The target is a bacterial DUF4143 domain-containing protein, possibly just one domain of it.

Target sequence: MSYYRTPAGVEIDFIIETAKRRPGSDPRVVAVEVKRAERWDRAWEKALLSLSASAGVKVERMIGVYCGTRAYRFGDVQVWPVADFVKALYGGDVF

Starting nanobody, numbered sequentially along the chain: QVQLVESGGGLVQAGGSLKVSCAASGRAVYDLNMAWFRQAPGKEREFVSGINFIGSTNYADSVKGRFTISRDNTKNTVSLQMDSLKPEDTAVYYCAADENYDYGGRSPSDYDYWGQGTQVTVSS

Co-folded model of the target and the binder:
């Protein structure tokens, strides 16, 4: 599990490599952004989308985690309540 | 487009167990709301169980405690483990998927993609 922060002050809290890297292929990852807010702000997806557009990495999942109660799908970004994320992580359903 | 293929149906005695599986292609199962429906002869399709994109599960009252829905993100499958089977569980079981809504529903009209179904027959 790795932490990632861009020079523009945009942060991605967790980048998890999900599979053994094939020779000559990009690493495959799940990117997770965590916020302590009860309401999700769409601007927080920018770091995830920027990583997904980057060369040298294959982002399989983009997950925003927050302190609200509802799950959302915003294009390729999924937004999860923290309680559901922890349950899924413990159950092996994230990676 | 999403394609769904069910397998695992068959004949089983009352009180027995059976597992049906749904292989998805075109989208990852973790990007879908997935559900099992069933249809007995002369009846409407009815909701059995669902698993939404965040992994939350839901069950019809008639199957709670007996059926378990699960997904395997590596194999891209959703399965329904059916224990303590009863003759009234006899039906064609259909896998369904929705890729657009934030939550899976309990109505057939909430799902755009369907498999061809697998027959489950529970003898007394």
């Amino acid at each position: 599990m790795s932490y990632y922060r861009t020079p523009a002050g945009v942060e991605i809290d967790f980048i998890i490599e999900t599979a053994k890297r094939r020779p000559g292929s990009d690493p495959r990852v799940v990117a997770v952004e965590v916020k302590r807010a009860e309401r999700w702000d769409r601007a927080w997806e920018k770091a995830l989308l920027s990583l997904s557009a980057s060369a040298g990495v294959k982002v399989e999942r983009m997950i925003g985690v927050y302190c609200g109660t509802r799950a959302y799908r915003f294009g390729d970004v999924q937004v999860w309540p923290v309680a559901d994320f922890v349950k899924a992580l413990y159950g092996g359903d994230v990676f | 487009q999403v394609q769904l293929v069910e397998s695992g149906g068959g004949l089983v005695q009352a009180g027995g167990s059976l597992k049906v599986s749904c292989a998805a292609s075109g989208r990852a199962v973790y990007d879908l709301n997935m559900a099992w429906f069933r249809q007995a002869p002369g009846k409407e399709r009815e909701f059995v169980s669902g698993i939404n994109f965040i992994g939350s599960t839901n069950y019809a009252d008639s199957v709670k405690g007996r059926f378990t829905i699960s997904r395997d993100n590596t194999k891209n499958t959703v399965s329904l483990q059916m224990d303590s089977l009863k003759p009234e569980d006899t039906a064609v079981y259909y896998c369904a998927a929705d890729e657009n809504y934030d939550y899976g529903g309990r109505s057939p009209s909430d799902y755009d993609y369907w498999g061809q179904g697998t027959q489950v027959t529970v003898s007394s």

All structures and binding effects described here are computed predictions, and none is a measurement.

The first candidate changes the binder's isoleucine 54 to leucine, and predicted binding is far worse. Ile54, in CDR2, packs against the target's Ala71, Trp80 and Asp84, whereas the leucine variant finds no reliable pose. Leucine is equally bulky but branches farther from the backbone, so shape may matter here.

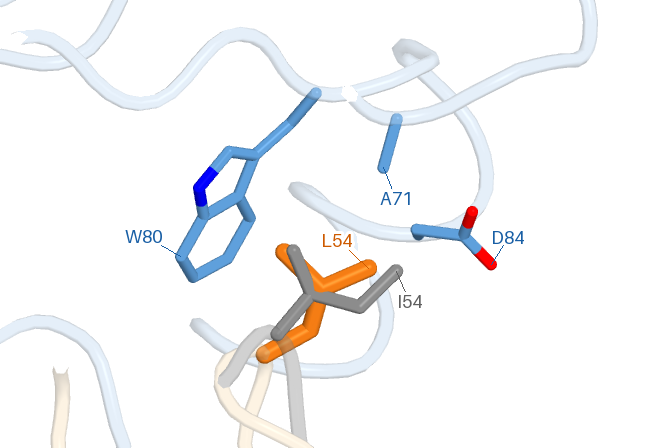
Isoleucine 54 to leucine beside Ala71, Trp80 and Asp84, with the old side chain gray, the new one orange and target residues blue. These views use one predicted model apiece and draw its polar contacts as dashes; the description keeps to bonds found in a majority of the models.

After replacing isoleucine 54 with valine, the binder is expected to hold on far more loosely than the parent sequence, the best design so far. No convincing complex forms. Valine keeps the branching but loses a carbon, perhaps weakening the packing on the target's Ala71 and Trp80.

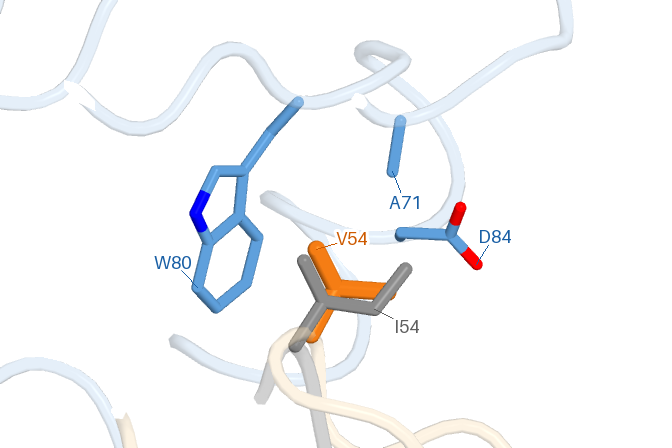
Isoleucine 54 to valine, with target Ala71, Trp80 and Asp84.

Next come tyrosine 30 to isoleucine, isoleucine 54 to leucine, tyrosine 101 to serine and tyrosine 103 to arginine. Computed affinity falls steeply, and the pose becomes uncertain. In the parent, Tyr30 of CDR1 lies against the target's Arg61, while Tyr101 of CDR3 hydrogen-bonds through its backbone to target Arg73. Leucine 54 already fails alone, so we learn little about the others.

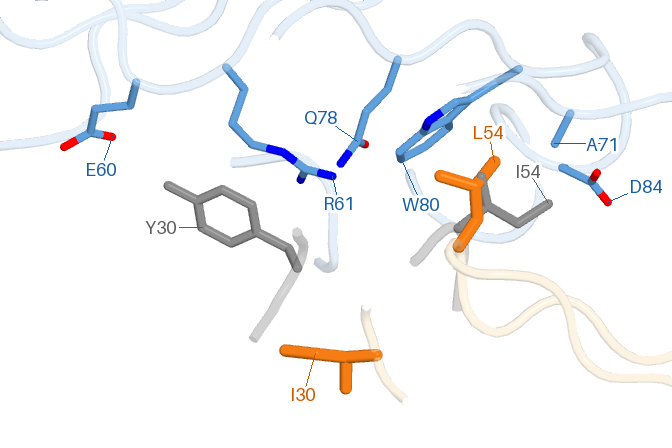
Isoleucine 54 to leucine and tyrosine 30 to isoleucine, with target Arg61, Ala71, Gln78 and Trp80.

With phenylalanine 53 to glutamate, isoleucine 54 to phenylalanine and tyrosine 101 to glutamate, the prediction is much poorer binding, without a dependable pose. The parent's Phe53 rests on the target's Ala71, Tyr72, Arg73 and Gln78. Trading that ring for a charge, with extra bulk next door, plausibly spoils the CDR2 packing.

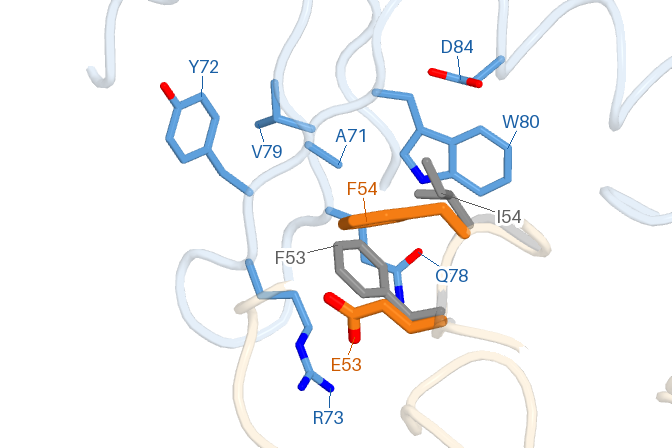
Isoleucine 54 to phenylalanine and phenylalanine 53 to glutamate, laid onto the earlier pose, with target Ala71, Tyr72, Arg73 and Trp80.

After aspartate 31 to asparagine, glutamate 99 to aspartate and asparagine 100 to glutamate, the modelled grip is tighter than the parent's. Positions 31 and 99 keep their backbone hydrogen bonds to the target's Arg73, position 31 still bonds to target Gln78, and position 100 still only grazes Arg73. These unchanged contacts do not explain the gain. All three replacements enter the parent sequence.

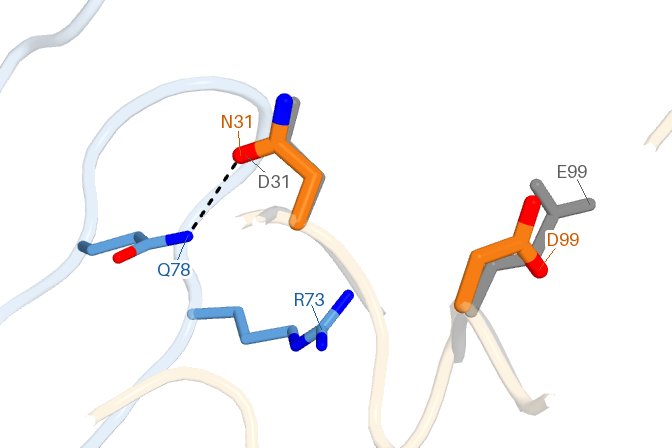
Aspartate 31 to asparagine and glutamate 99 to aspartate, with target Arg73 and Gln78.

For isoleucine 54 to valine, aspartate 102 to proline and serine 107 to tyrosine, computed affinity drops sharply, leaving no trustworthy pose. The parent's Asp102 packs on the target's Tyr72 and hydrogen-bonds to the Arg73 backbone, while Ser107 has no lasting contact. Proline could distort CDR3, though the valine may be enough to explain the loss.

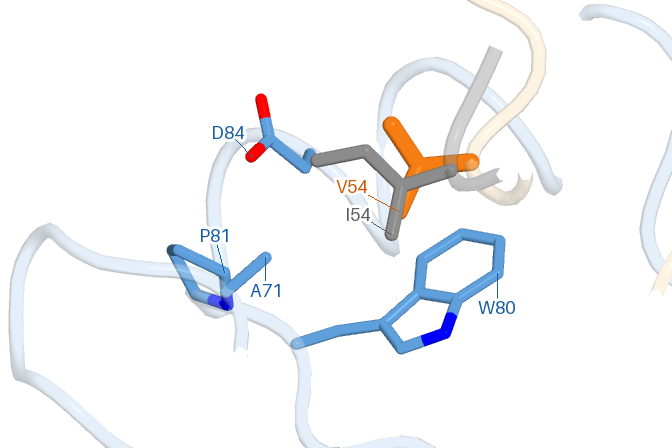
Isoleucine 54 to valine, with target Ala71, Trp80, Pro81 and Asp84.

The candidate with tyrosine 30 to tryptophan, phenylalanine 53 to leucine and aspartate 99 to glutamate is predicted to bind far worse and cannot be placed reliably. Glutamate 99 was compatible with the starting complex, so suspicion falls on the two aromatic positions, which pack on the target's Arg61 and around its Ala71.

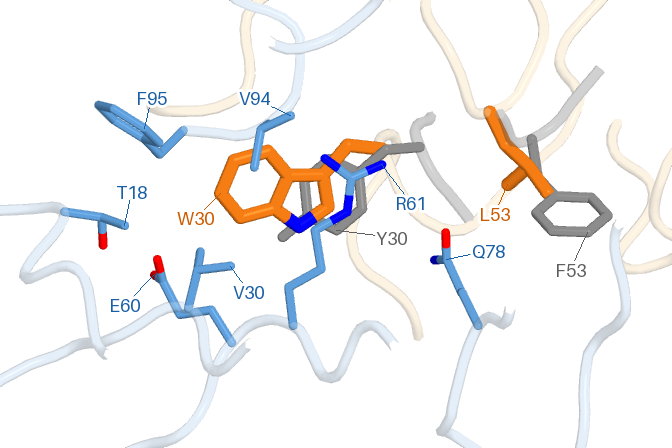
Tyrosine 30 to tryptophan and phenylalanine 53 to leucine, with target Glu60, Arg61 and Gln78.

After aspartate 99 to isoleucine alone, the expected hold is much weaker, with no settled pose. Asp99 bonds to the target's Arg73 through its backbone, yet the side chain evidently matters. Both aspartate and glutamate support a complex, so an acid may complement that arginine or help shape CDR3.

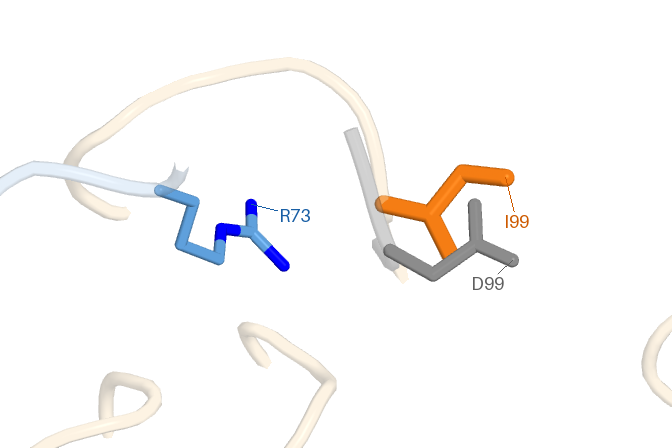
Aspartate 99 to isoleucine, with target Arg73.

Combining asparagine 31 to histidine, isoleucine 54 to valine, serine 56 to lysine and aspartate 102 to phenylalanine lowers computed affinity greatly. The parent's Asn31 and Asp102 both bond to the target's Arg73, and Ser56 just brushes target Asp84. With no credible pose for the variant, the blame cannot be divided.

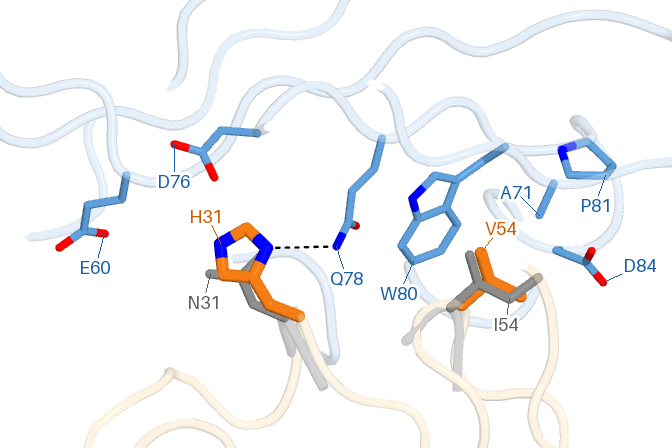
Isoleucine 54 to valine and asparagine 31 to histidine, with target Ala71, Gln78, Trp80 and Asp84.

Tyrosine 30 to glycine, leucine 32 to threonine and phenylalanine 53 to glycine give far weaker predicted binding and an undefined pose. Leu32 hardly reaches the target's Arg73, but the glycines remove two packing rings and add flexibility, the likelier cause.

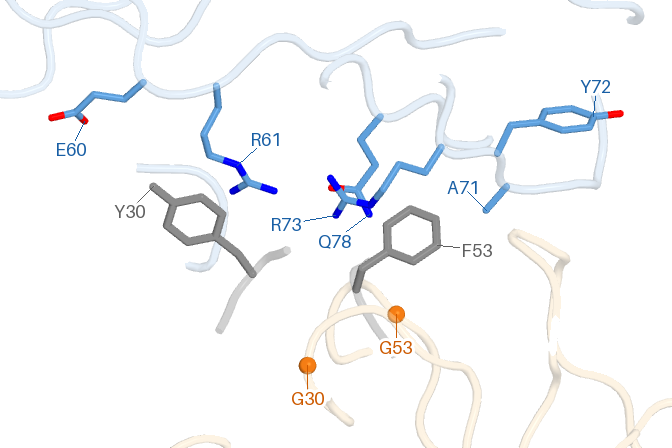
Phenylalanine 53 and tyrosine 30 each to glycine, with target Arg61, Ala71, Tyr72, Arg73 and Gln78.

After asparagine 33 to arginine, phenylalanine 53 to tyrosine, isoleucine 54 to threonine and tyrosine 101 to glycine, the modelled hold is far looser, and no clear pose emerges. Two hydroxyls enter the hydrophobic CDR2 pair, and a positive charge replaces Asn33 close to the target's Arg73. Either could hurt.

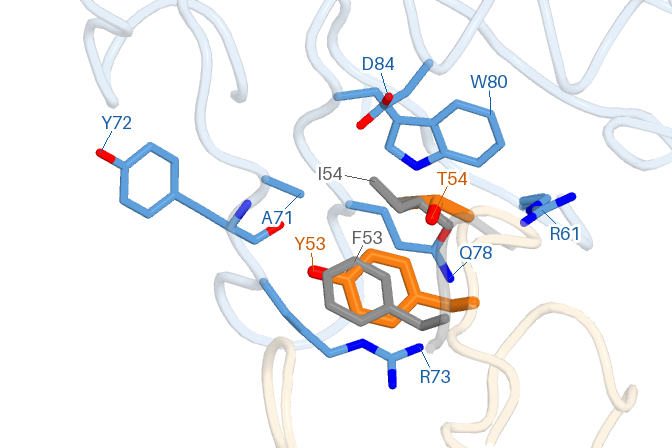
Phenylalanine 53 to tyrosine and isoleucine 54 to threonine, with target Ala71, Tyr72, Arg73 and Trp80.

With serine 56 to arginine, computed affinity improves. Where serine only skims the target's Asp84, arginine packs against that helical residue, forms a salt bridge with it and hydrogen-bonds to the backbone of target Thr69. Its reach and positive charge probably explain the gain, which belongs to this replacement alone. Arg56 joins the parent sequence.

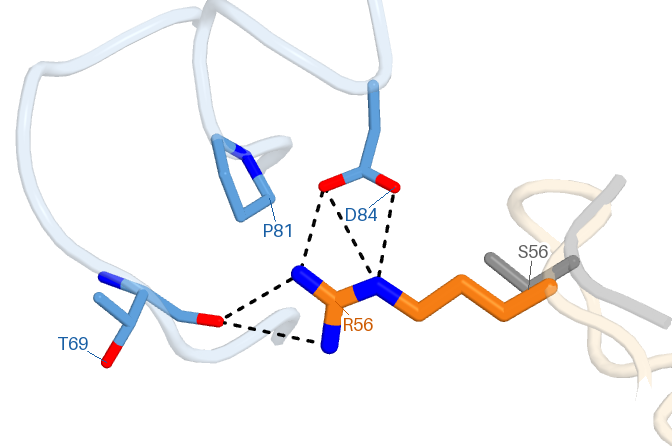
Serine 56 to arginine, with target Thr69, Pro81 and Asp84.

The candidate with isoleucine 54 to valine, tyrosine 101 to arginine, aspartate 102 to asparagine and tyrosine 103 to glutamate is predicted to bind better. Positions 101 and 102 retain their bonds to the target's Arg73, and Glu103 makes a salt bridge with target Arg70, where tyrosine had no steady contact. Val54 now packs on the same residues as isoleucine, so its earlier failure seems to depend on context, perhaps the absence of Arg56. All four are carried forward, with no separable credit.

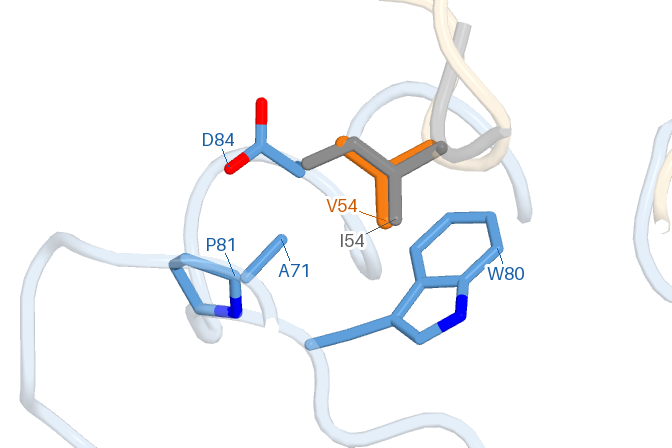
Isoleucine 54 to valine, with target Ala71, Trp80, Pro81 and Asp84.

After serine 107 to glutamate, the expected grip is about the same as the parent's. Neither side chain at this CDR3 position touches the target consistently, and the parent sequence stays as it is.

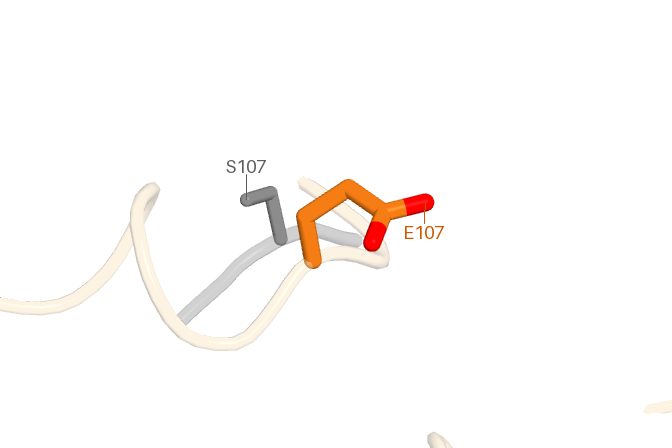
Serine 107 to glutamate, with no target residue close enough to draw.

With asparagine 52 to serine, valine 54 to isoleucine and serine 107 to glutamate, computed affinity rises. Ile54 meets the target's Ala71, Trp80 and Asp84 as valine does, positions 52 and 107 make no steady contact, and the binder's Phe53 loses its packing on target Tyr72. The contacts offer no clear explanation, but Glu107 alone was neutral, which hints at the CDR2 changes. This becomes the parent sequence.

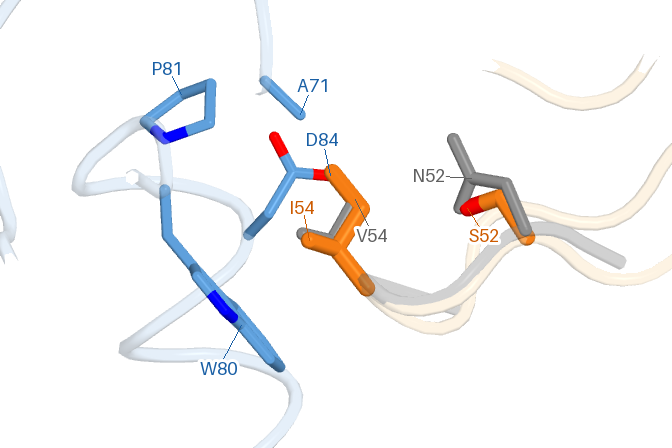
Valine 54 to isoleucine and asparagine 52 to serine, with target Ala71, Trp80, Pro81 and Asp84.

Asparagine 31 to lysine, asparagine 33 to serine, arginine 101 to lysine and asparagine 102 to glutamine make predicted binding worse. Lys31 trades the hydrogen bond to the target's Gln78 for a salt bridge with Asp76, and Gln102 shifts its packing from target Ala71 to Arg73. The binder's Ser33 and Asp98 gain bonds to Arg73, and its Phe53 regains target Tyr72. The lost contacts may matter more than the added ones, and the parent stands.

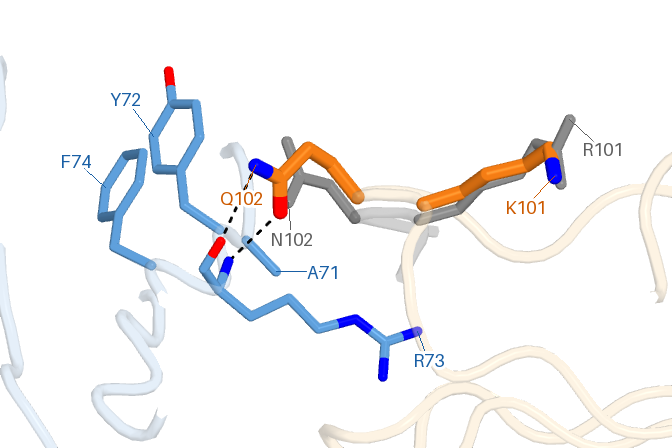
Asparagine 102 to glutamine and arginine 101 to lysine, with target Ala71, Tyr72, Arg73 and Phe74.

The best design overall is therefore that parent, which has a confidently modelled interface and is predicted to bind far better than the start. It carries the replacements Asn31, Ser52, Arg56, Asp99, Glu100, Arg101, Asn102, Glu103 and Glu107.

Final sequence: QVQLVESGGGLVQAGGSLKVSCAASGRAVYNLNMAWFRQAPGKEREFVSGISFIGRTNYADSVKGRFTISRDNTKNTVSLQMDSLKPEDTAVYYCAADDERNEGGREPSDYDYWGQGTQVTVSS

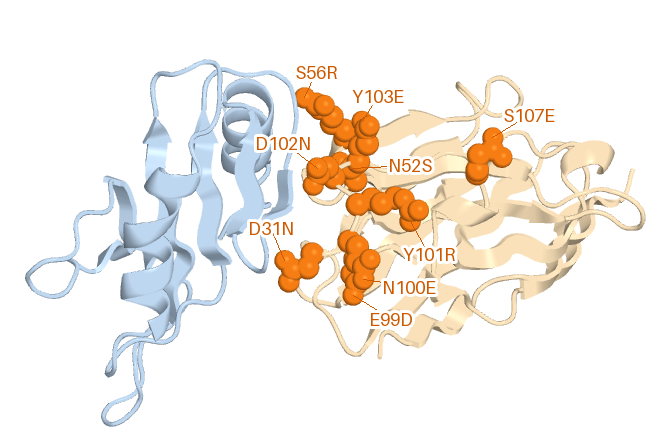
The whole final complex, with the target pale blue, the binder pale orange and side chains that differ from the start as orange spheres.

For this target, the predictions favor a hydrophobic CDR2 pair: Phe53 on the target's Ala71, Arg73 and Gln78, and Ile54 on its Ala71, Trp80 and Asp84, with valine tolerated only in a later background. Beside them, the long, positive Arg56 reaches target Asp84 and Thr69, the one gain traced to a single replacement. In CDR1 they favor Tyr30 against target Arg61 and a small polar residue at 31 for target Gln78.

The target's Arg73 is the hub, bonded by the backbones of binder positions 31, 99 and 101, while its own backbone bonds to Asn102. Position 99 appears to need an acid, 101 accepts tyrosine or arginine, and 102 suits aspartate or asparagine. Glu103's bridge to target Arg70 is not a firm feature of the final interface. The predictions argue against leucine at 54 and isoleucine at 99 and, less certainly because those replacements came in groups, against altering the rings at 30 and 53.